Designing a nanobody against ribosomal protein bS6

The binder covers a face of the target formed mainly by strands, together with an adjoining loop, where aromatic and aliphatic side chains lie among charged ones. The target is small ribosomal subunit protein bS6 from a Latescibacteria bacterium, possibly just one domain of it. All structures and outcomes here are computed, not measured.

Target sequence: MQRIYEMVVVLDPQLEDEGREAAIGRIKDLLSARGGEVLSVEHWGVRRLAYEIRKRRQGYYILFFFRADGSTIPEFERNLNMDDAVLRHLIIVSEENPTAQEAA

Starting nanobody sequence: EVQLVESGGGLVQPGGSLRLSCAASGFTSKLYVDAWFRQAPGKEREGVSGIIARVGLIYYADSVKGRFTISSDNAKNTVYLQMNSLRPEDTAVYYCARGGPRAAFNFGNPKGWYWGKGTLVTVSS

Predicted starting complex, target first:
């Protein structure tokens, strides 16, 4: 069963536009290869970090909404952890579930 | 059941400092933004600062950068705003708020936030 997820991704702030687009592309490919789909990509841009991550004091923040089968999330996270462009990520199940709302 | 309780407001002279606190309870979400907003008389409520501790994000409005510092204590489920070099234009009711990550991307939009009651800060000579 597919569910809607929210994900914050923190990218290396030294990436240029092409590098950021490549990282986003890799994320989309990982999800689509396993039957998922990115629903939206919202750029927050470069922000100050509350604490250092991999010796960076800034990060490029992106909010993703995506649909995926929950069984594919562990492998997806493992791939994100191995991606040098990704400083940090956090995934949660979205509180807004269109299927649940329509069923009511 | 969810609750945000602000404290630490008061009267202070220009150039002075105050530390606001916000205690959260009843929330179960694993990804959230803690934020401070303020509303001066006759003005719209505006975002001041925010933090997503779990991903290391921190944010300040241009008007408070260098003077205000947001921090959090996860063990106490409490967020703080240290306000230094206060100016008369900082006079406002300050609100603690908690929202999901989408709310943080639209920091100036009041929709999608759970709000505290507010605490009054008055900066006057």
């Amino acid at each position: 069963m597919q569910r809607i997820y929210e994900m914050v991704v923190v990218l290396d702030p030294q990436l240029e536009d092409e590098g950021r687009e490549a990282a986003i592309g890799r994320i989309k490919d990982l999800l689509s290869a396993r039957g998922g789909e990115v629903l939206s990509v919202e750029h927050w841009g470069v922000r100050r970090l509350a604490y250092e991550i991999r010796k960076r004091r800034q990060g490029y923040y992106i909010l993703f909404f995506f649909r995926a089968d929950g069984s594919t999330i562990p492998e997806f996270e493992r791939n994100l952890n191995m991606d040098d462009a990704v400083l940090r990520h956090l995934i949660i199940v979205s509180e807004e579930n269109p299927t649940a709302q329509e069923a009511a | 059941e969810v609750q945000l309780v602000e404290s630490g407001g008061g009267l202070v002279q220009p150039g002075g400092s105050l530390r606001l606190s916000c205690a959260a309870s009843g929330f179960t979400s694993k990804l959230y933004v803690d934020a401070w907003f303020r509303q001066a008389p006759g003005k719209e409520r505006e975002g001041v600062s925010g933090i997503i501790a779990r991903v290391g994000l921190i944010y300040y409005a241009d008007s408070v950068k260098g003077r205000f510092t947001i921090s959090s204590d996860n063990a106490k489920n409490t967020v703080y705003l240290q306000m230094n070099s206060l100016r008369p234009e900082d006079t406002a009711v300050y609100y603690c708020a908690r929202g999901g990550p989408r709310a943080a991307f639209n920091f100036g939009n009041p929709k999608g936030w759970y709000w505290g009651k507010g605490t009054l800060v008055t900066v006057s000579s």

Numbering runs sequentially along each chain and follows no antibody scheme. At the start, the binder's CDR2 lies against target R48, A50, Y51 and Y61, its CDR3 against target E42, W44 and L63, and its CDR1 against target L90 and I92. Every change is made in the binder, on the best design so far.

1. In CDR3, F105 rests against target E42, W44, I62 and L63. What does F105L do? Predicted binding is much stronger, and the change is kept. The leucine touches only W44, while binder P101 shifts from target L63 to W44, framework Y60 gains target R48, and binder L31 loses target L90. The smaller side chain may let the loops settle better, though the contacts alone do not explain so large a gain.

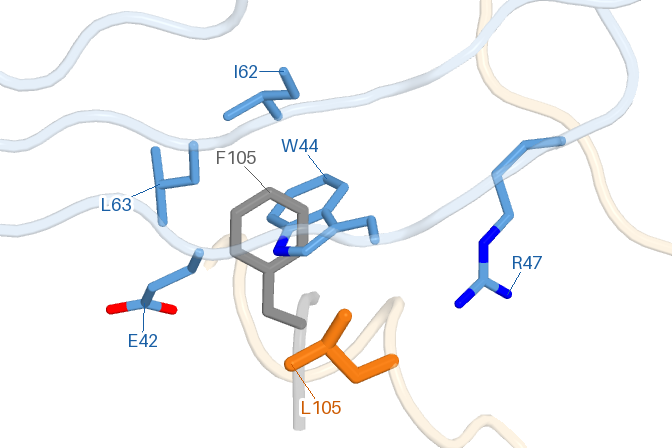
F105L is shown near target E42, W44 and L63, with the old side chain gray, the new one orange and target residues blue. The close-ups each come from a single predicted structure, whose polar contacts are dashed; a bond that most other predictions lack is treated as absent in the text.

2. In CDR2, R54 meets target R88 and L90, V55 meets V8, Y61 and L90, and G56 makes backbone hydrogen bonds to A50 and Y61. P101 lies on target W44. How does R54N/V55I/G56W/P101F fare? The modelled interface deteriorates sharply. W56 reaches target V10, Y51 and R88, and F101 adds V8 and L63, but N54 only grazes L90 and binder L57 loses its backbone bond to Y61. The added bulk may unsettle CDR2, though no single change can be blamed.

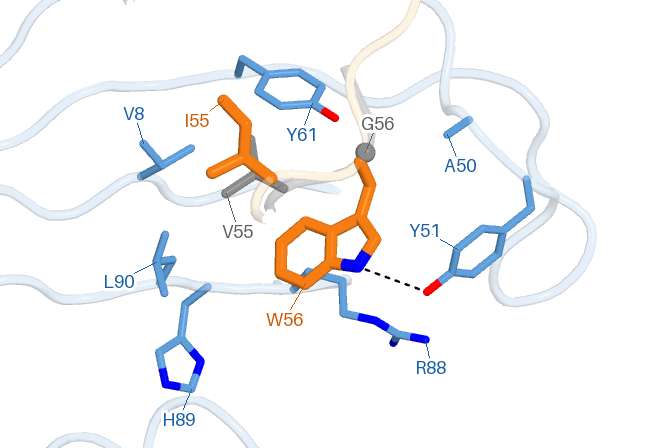
G56W and V55I are shown with target V8, Y51, Y61, R88 and L90.

3. CDR2's L57 nestles against target W44, R47 and Y61, and its backbone hydrogen-bonds to Y61. Can L57R take over that role? The variant is expected to be a far weaker binder, and no reliable pose emerges. Plausibly, arginine fits the leucine's space poorly and brings a positive charge too near target R47.

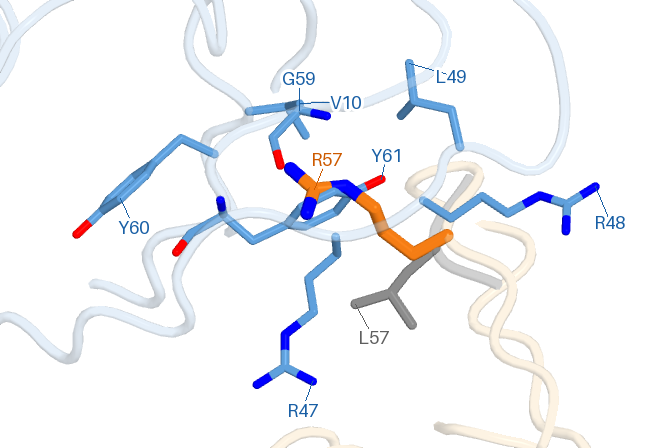
L57R is laid onto the earlier design's pose, beside target R47, R48 and Y61.

4. G56 bonds through its backbone to target A50 and Y61, while I58 pairs with the backbone of R48 and touches R48, L49 and A50. What comes of G56I/I58V? The predicted effect is positive, and both changes carry forward. I56 keeps the A50 bond and adds contact with target L49, Y51 and I53, while V58 preserves the R48 pairing. Covering this hydrophobic loop probably outweighs the lost bonds from binder position 56 to Y61 and from binder R54 to R88, although neither change is tested alone.

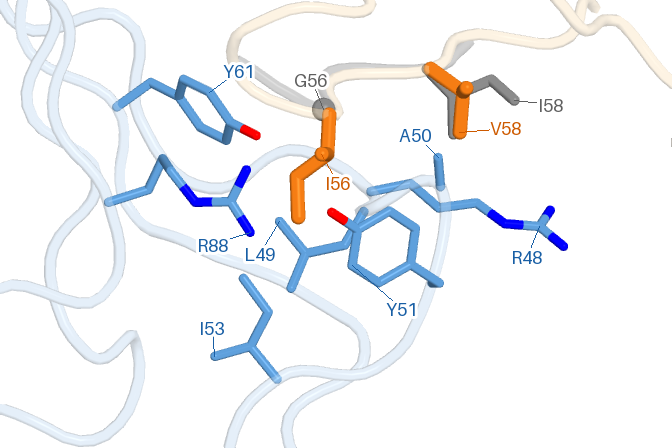
G56I and I58V are shown along target R48, L49, A50, Y51 and I53.

5. R54 touches target L90, I56 covers the loop around Y51, L57 sits by W44, R47 and Y61, and CDR3's R102 forms a salt bridge with E42. Where does R54Q/I56P/L57G/R102L lead? It is computed to be strongly unfavorable, with no dependable pose. Proline has no backbone NH to donate, glycine removes the leucine's packing, and leucine cannot form a salt bridge. Any of these could contribute.

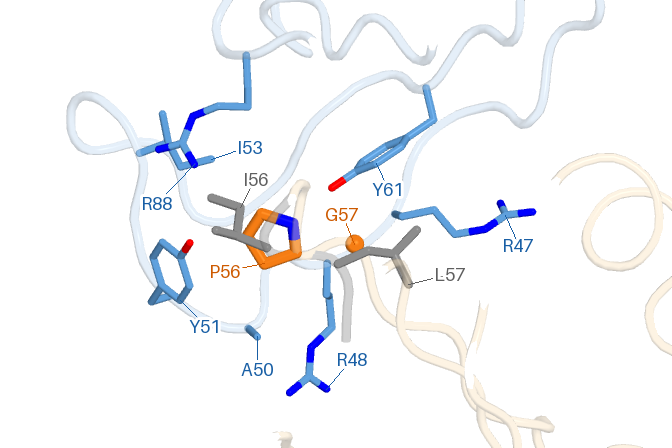
I56P and L57G are shown near target R47, A50, Y51 and Y61.

6. R54, V55, I56 and L57 run across the target from L90 and V8 to Y51 and Y61. What happens when R54Q/V55T/I56M/L57G rewrites this stretch? Predicted binding is much weaker, and the binder cannot be placed with confidence. Threonine puts a hydroxyl into valine's hydrophobic site and glycine empties the leucine's site, both likely costs that cannot be separated here.

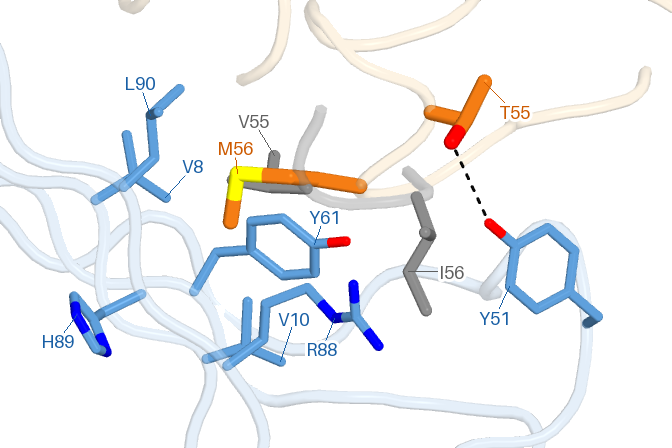
I56M and V55T are shown with target V8, Y51, Y61 and L90.

7. CDR1's L31 touches target L90 and I92, R102 meets E42 and F65, and A104 and L105 lie on W44. How does the interface respond to L31V/R102N/A104G/L105G? The predicted effect is strongly negative, leaving no trustworthy pose. The set removes the salt bridge and strips side chains from W44, and the glycines may also loosen CDR3.

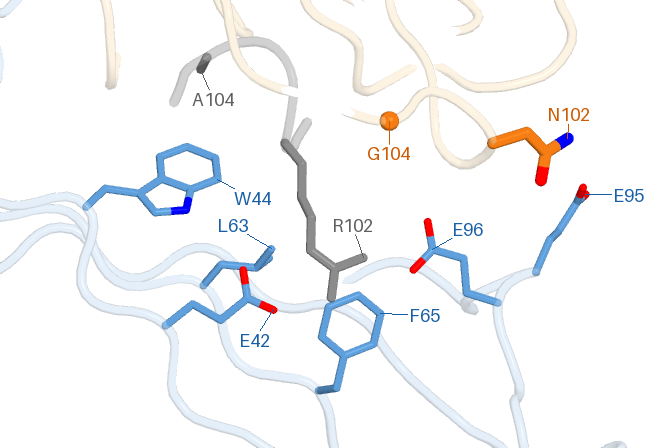
R102N and A104G are laid onto the earlier design's pose, near target E42, W44 and F65.

8. I56 covers target L49, Y51 and I53, P101 and A104 touch W44, and binder W113 has no lasting target contact. What is the effect of I56A/P101W/A104F/W113F? The modelled interface deteriorates greatly. W101 hydrogen-bonds to target E6 and adds L63, F104 stays on W44, and F113 remains out of contact. A56 gives up L49 and I53 and gains a backbone bond to Y61, while binder L57 loses its own. Two large rings beside W44 may crowd the site, but the cause is not isolated.

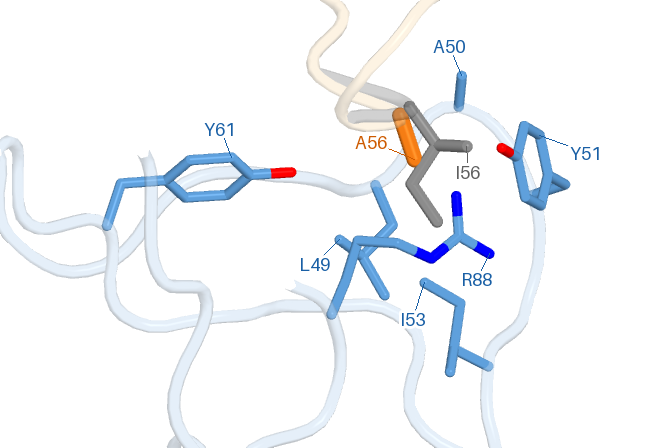
I56A is shown beside target L49, A50, Y51, I53 and Y61.

9. R54 and V55 share target L90, I56 lies on Y51, and R102 pairs with E42. What does R54Y/V55L/I56S/R102L bring? This design is expected to be a much weaker binder and has no reliable pose. Reshaped packing around L90, a polar serine against the hydrophobic loop and the missing salt bridge are all possible causes.

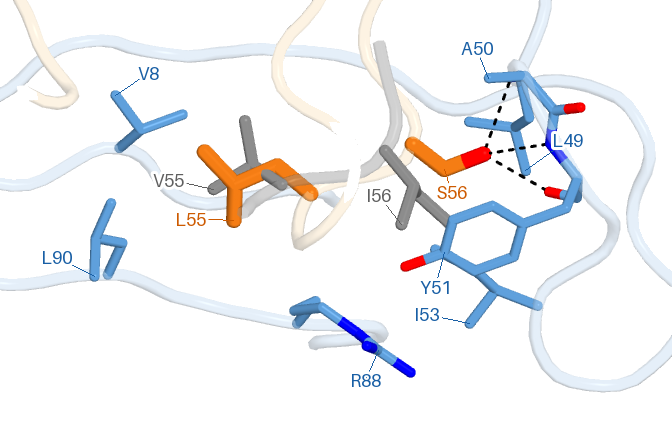
I56S and V55L are shown with target V8, A50, Y51 and L90.

10. L57 still touches target W44, R47 and Y61. What if L57A shortens it? The change is computed to be highly unfavorable. Alanine touches only Y61 and lacks the backbone bond to it. Since nothing else changes, the leucine's reach toward W44 and R47 appears to matter, perhaps also by holding the backbone in place.

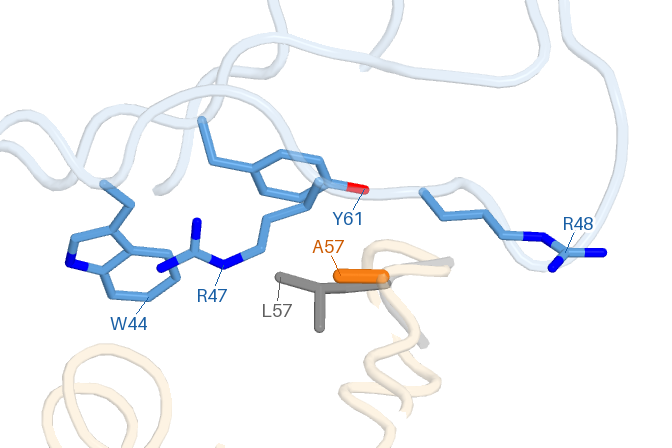
L57A is shown among target W44, R47, R48 and Y61.

11. L57 and L105 both touch target W44, from CDR2 and CDR3 respectively. How does L57F/L105A, enlarging one and shrinking the other, turn out? Predicted binding is far weaker, with no convincing pose. The rigid ring may not fit the leucine's site, or alanine may leave W44 too bare.

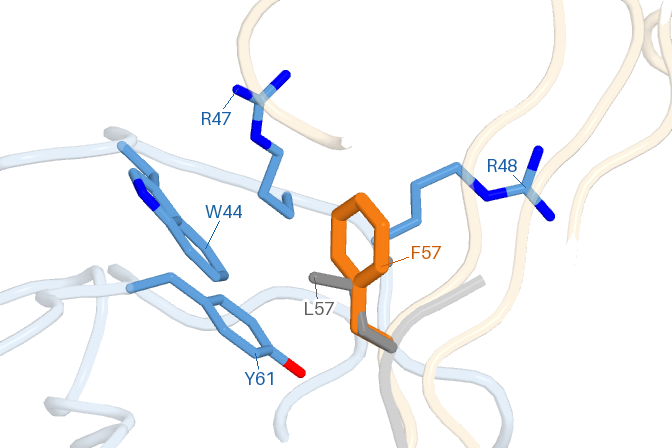
L57F is shown next to target W44, R47 and Y61.

12. L57 offers target Y61 both side-chain contact and a backbone hydrogen bond. What follows from L57P? The predicted effect is heavily negative, and no pose is dependable. Proline constrains the backbone and has a shorter reach. Together with the arginine and alanine results, this suggests a site that selects for leucine's shape.

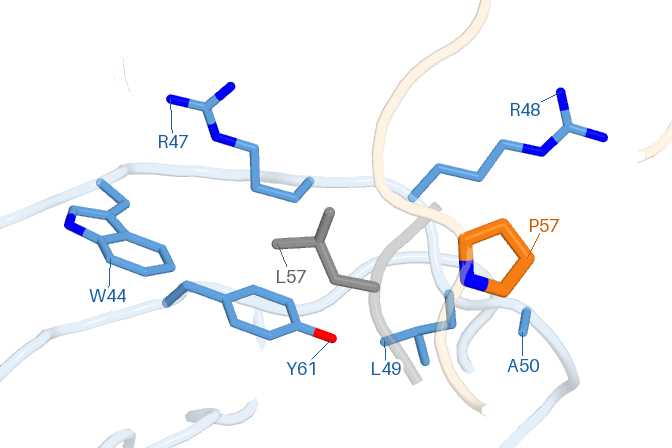
L57P is laid onto the earlier design's pose, near target W44, R47 and Y61.

13. R54 leans on target L90 and L105 on W44. How does R54P/L105F, which restores the starting phenylalanine, compare? It is expected to be a far weaker binder, and its placement is uncertain. This agrees with the preference for leucine in trial 1, though proline may also distort CDR2.

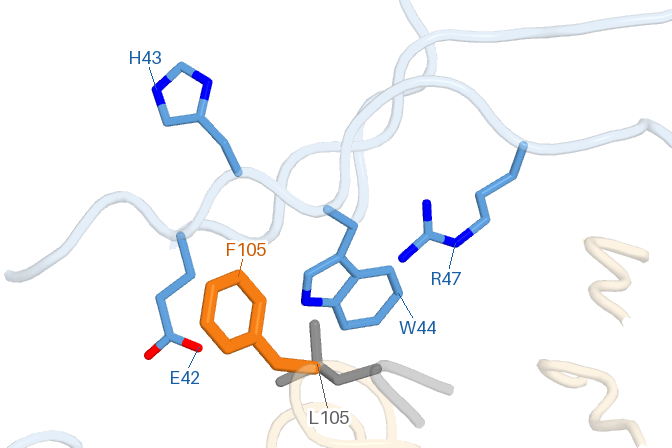
L105F is shown with target E42, H43, W44 and R47.

14. R102 forms a salt bridge with target E42 and touches F65. Is R102Y a fair exchange? The modelled interface deteriorates markedly. Tyrosine lies against target E42, L63 and F65 but carries no charge. This single change suggests that pairing with E42 is worth more than the extra packing.

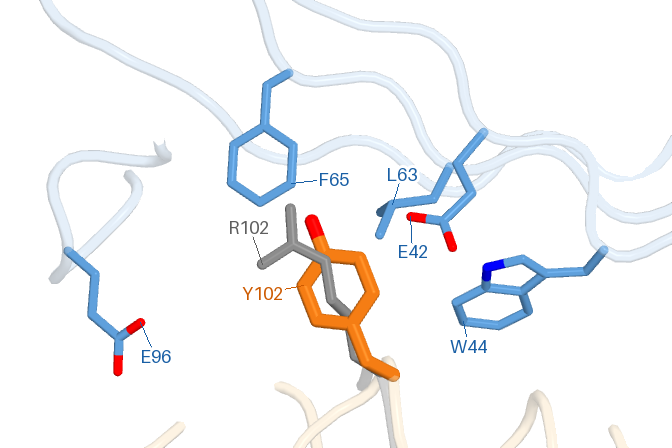
R102Y is shown near target E42, L63 and F65.

15. In CDR1, S29 has no lasting target contact and K30 touches target I92, while I56 covers the Y51 loop and P101 touches W44. What does S29F/K30P/I56A/P101Y do? Predicted binding is stronger, and all four changes are kept. Y101 hydrogen-bonds to target E6 and lies against E6, V8, W44 and L63. A56 retains A50 and Y51 and gains the backbone bond to Y61. P30 stays on I92, F29 makes no steady contact, and binder I52 leaves W44. Tyrosine is a plausible contributor but is not isolated here. Trial 8 also has A56 and a bond to E6, so those features alone do not ensure a gain.

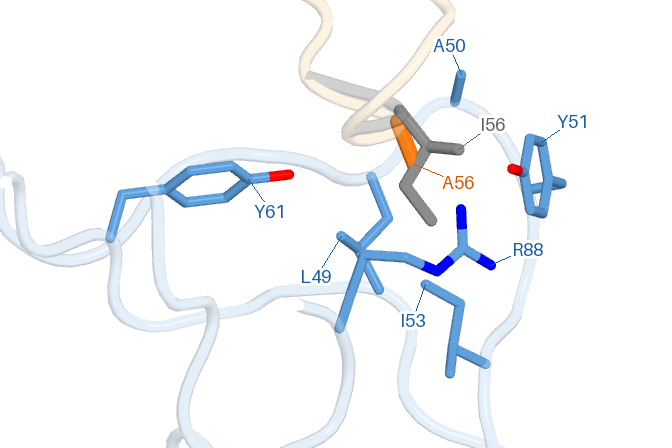
I56A is shown with target A50, Y51, I53 and Y61.

16. Y101 bonds to target E6 and touches V8, W44 and L63. What happens when Y101F removes only its hydroxyl? The change is computed to be very unfavorable. The E6 hydrogen bond disappears and the pose shifts, with the ring leaving W44 and reaching target M7, L90 and I92. Binder V55 trades target L90 for V10, P30 loses I92, and L57 loses its bond to Y61, while binder Y32 and A53 gain contacts. The hydroxyl probably holds the ring in a position that suits the rest of the interface.

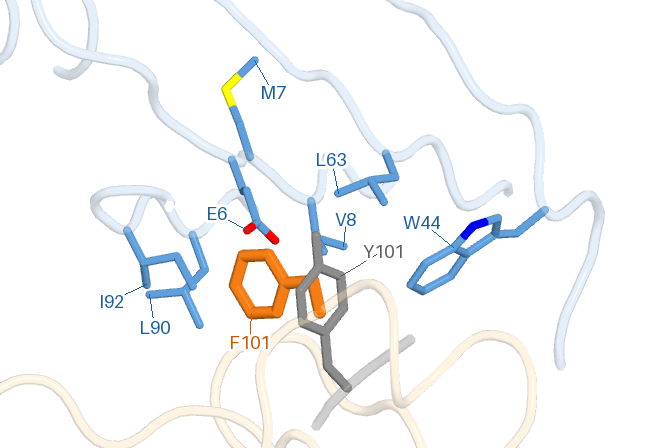
Y101F is shown among target E6, V8, W44, L63, L90 and I92.

The best design overall comes from trial 15. It carries S29F/K30P/G56A/I58V/P101Y/F105L relative to the start, is expected to be a much stronger binder, and has a confidently modelled interface.

Final sequence: EVQLVESGGGLVQPGGSLRLSCAASGFTFPLYVDAWFRQAPGKEREGVSGIIARVALVYYADSVKGRFTISSDNAKNTVYLQMNSLRPEDTAVYYCARGGYRAALNFGNPKGWYWGKGTLVTVSS

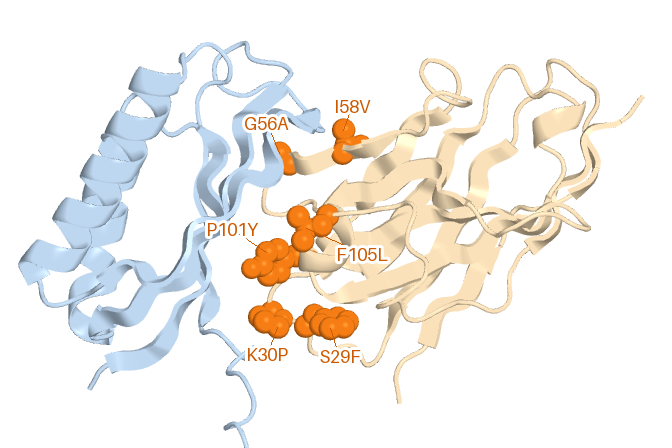
The final complex is shown with the target pale blue, the binder pale orange and side chains that differ from the start as orange spheres.

For this target, the predictions favor leucine at binder position 57 against target W44, R47 and Y61, and leucine over phenylalanine at 105 on W44. They favor arginine at 102 to pair with target E42, and tyrosine at 101 to combine packing with a hydrogen bond to E6. With less direct evidence, they favor valine at 55 against target V8 and L90, alanine or isoleucine at 56, and valine at 58, with the CDR2 backbone bonded to target R48, A50 and Y61. They argue against replacing L57, removing the charge at 102 or the hydroxyl at 101, and adding bulk simply to gain contacts.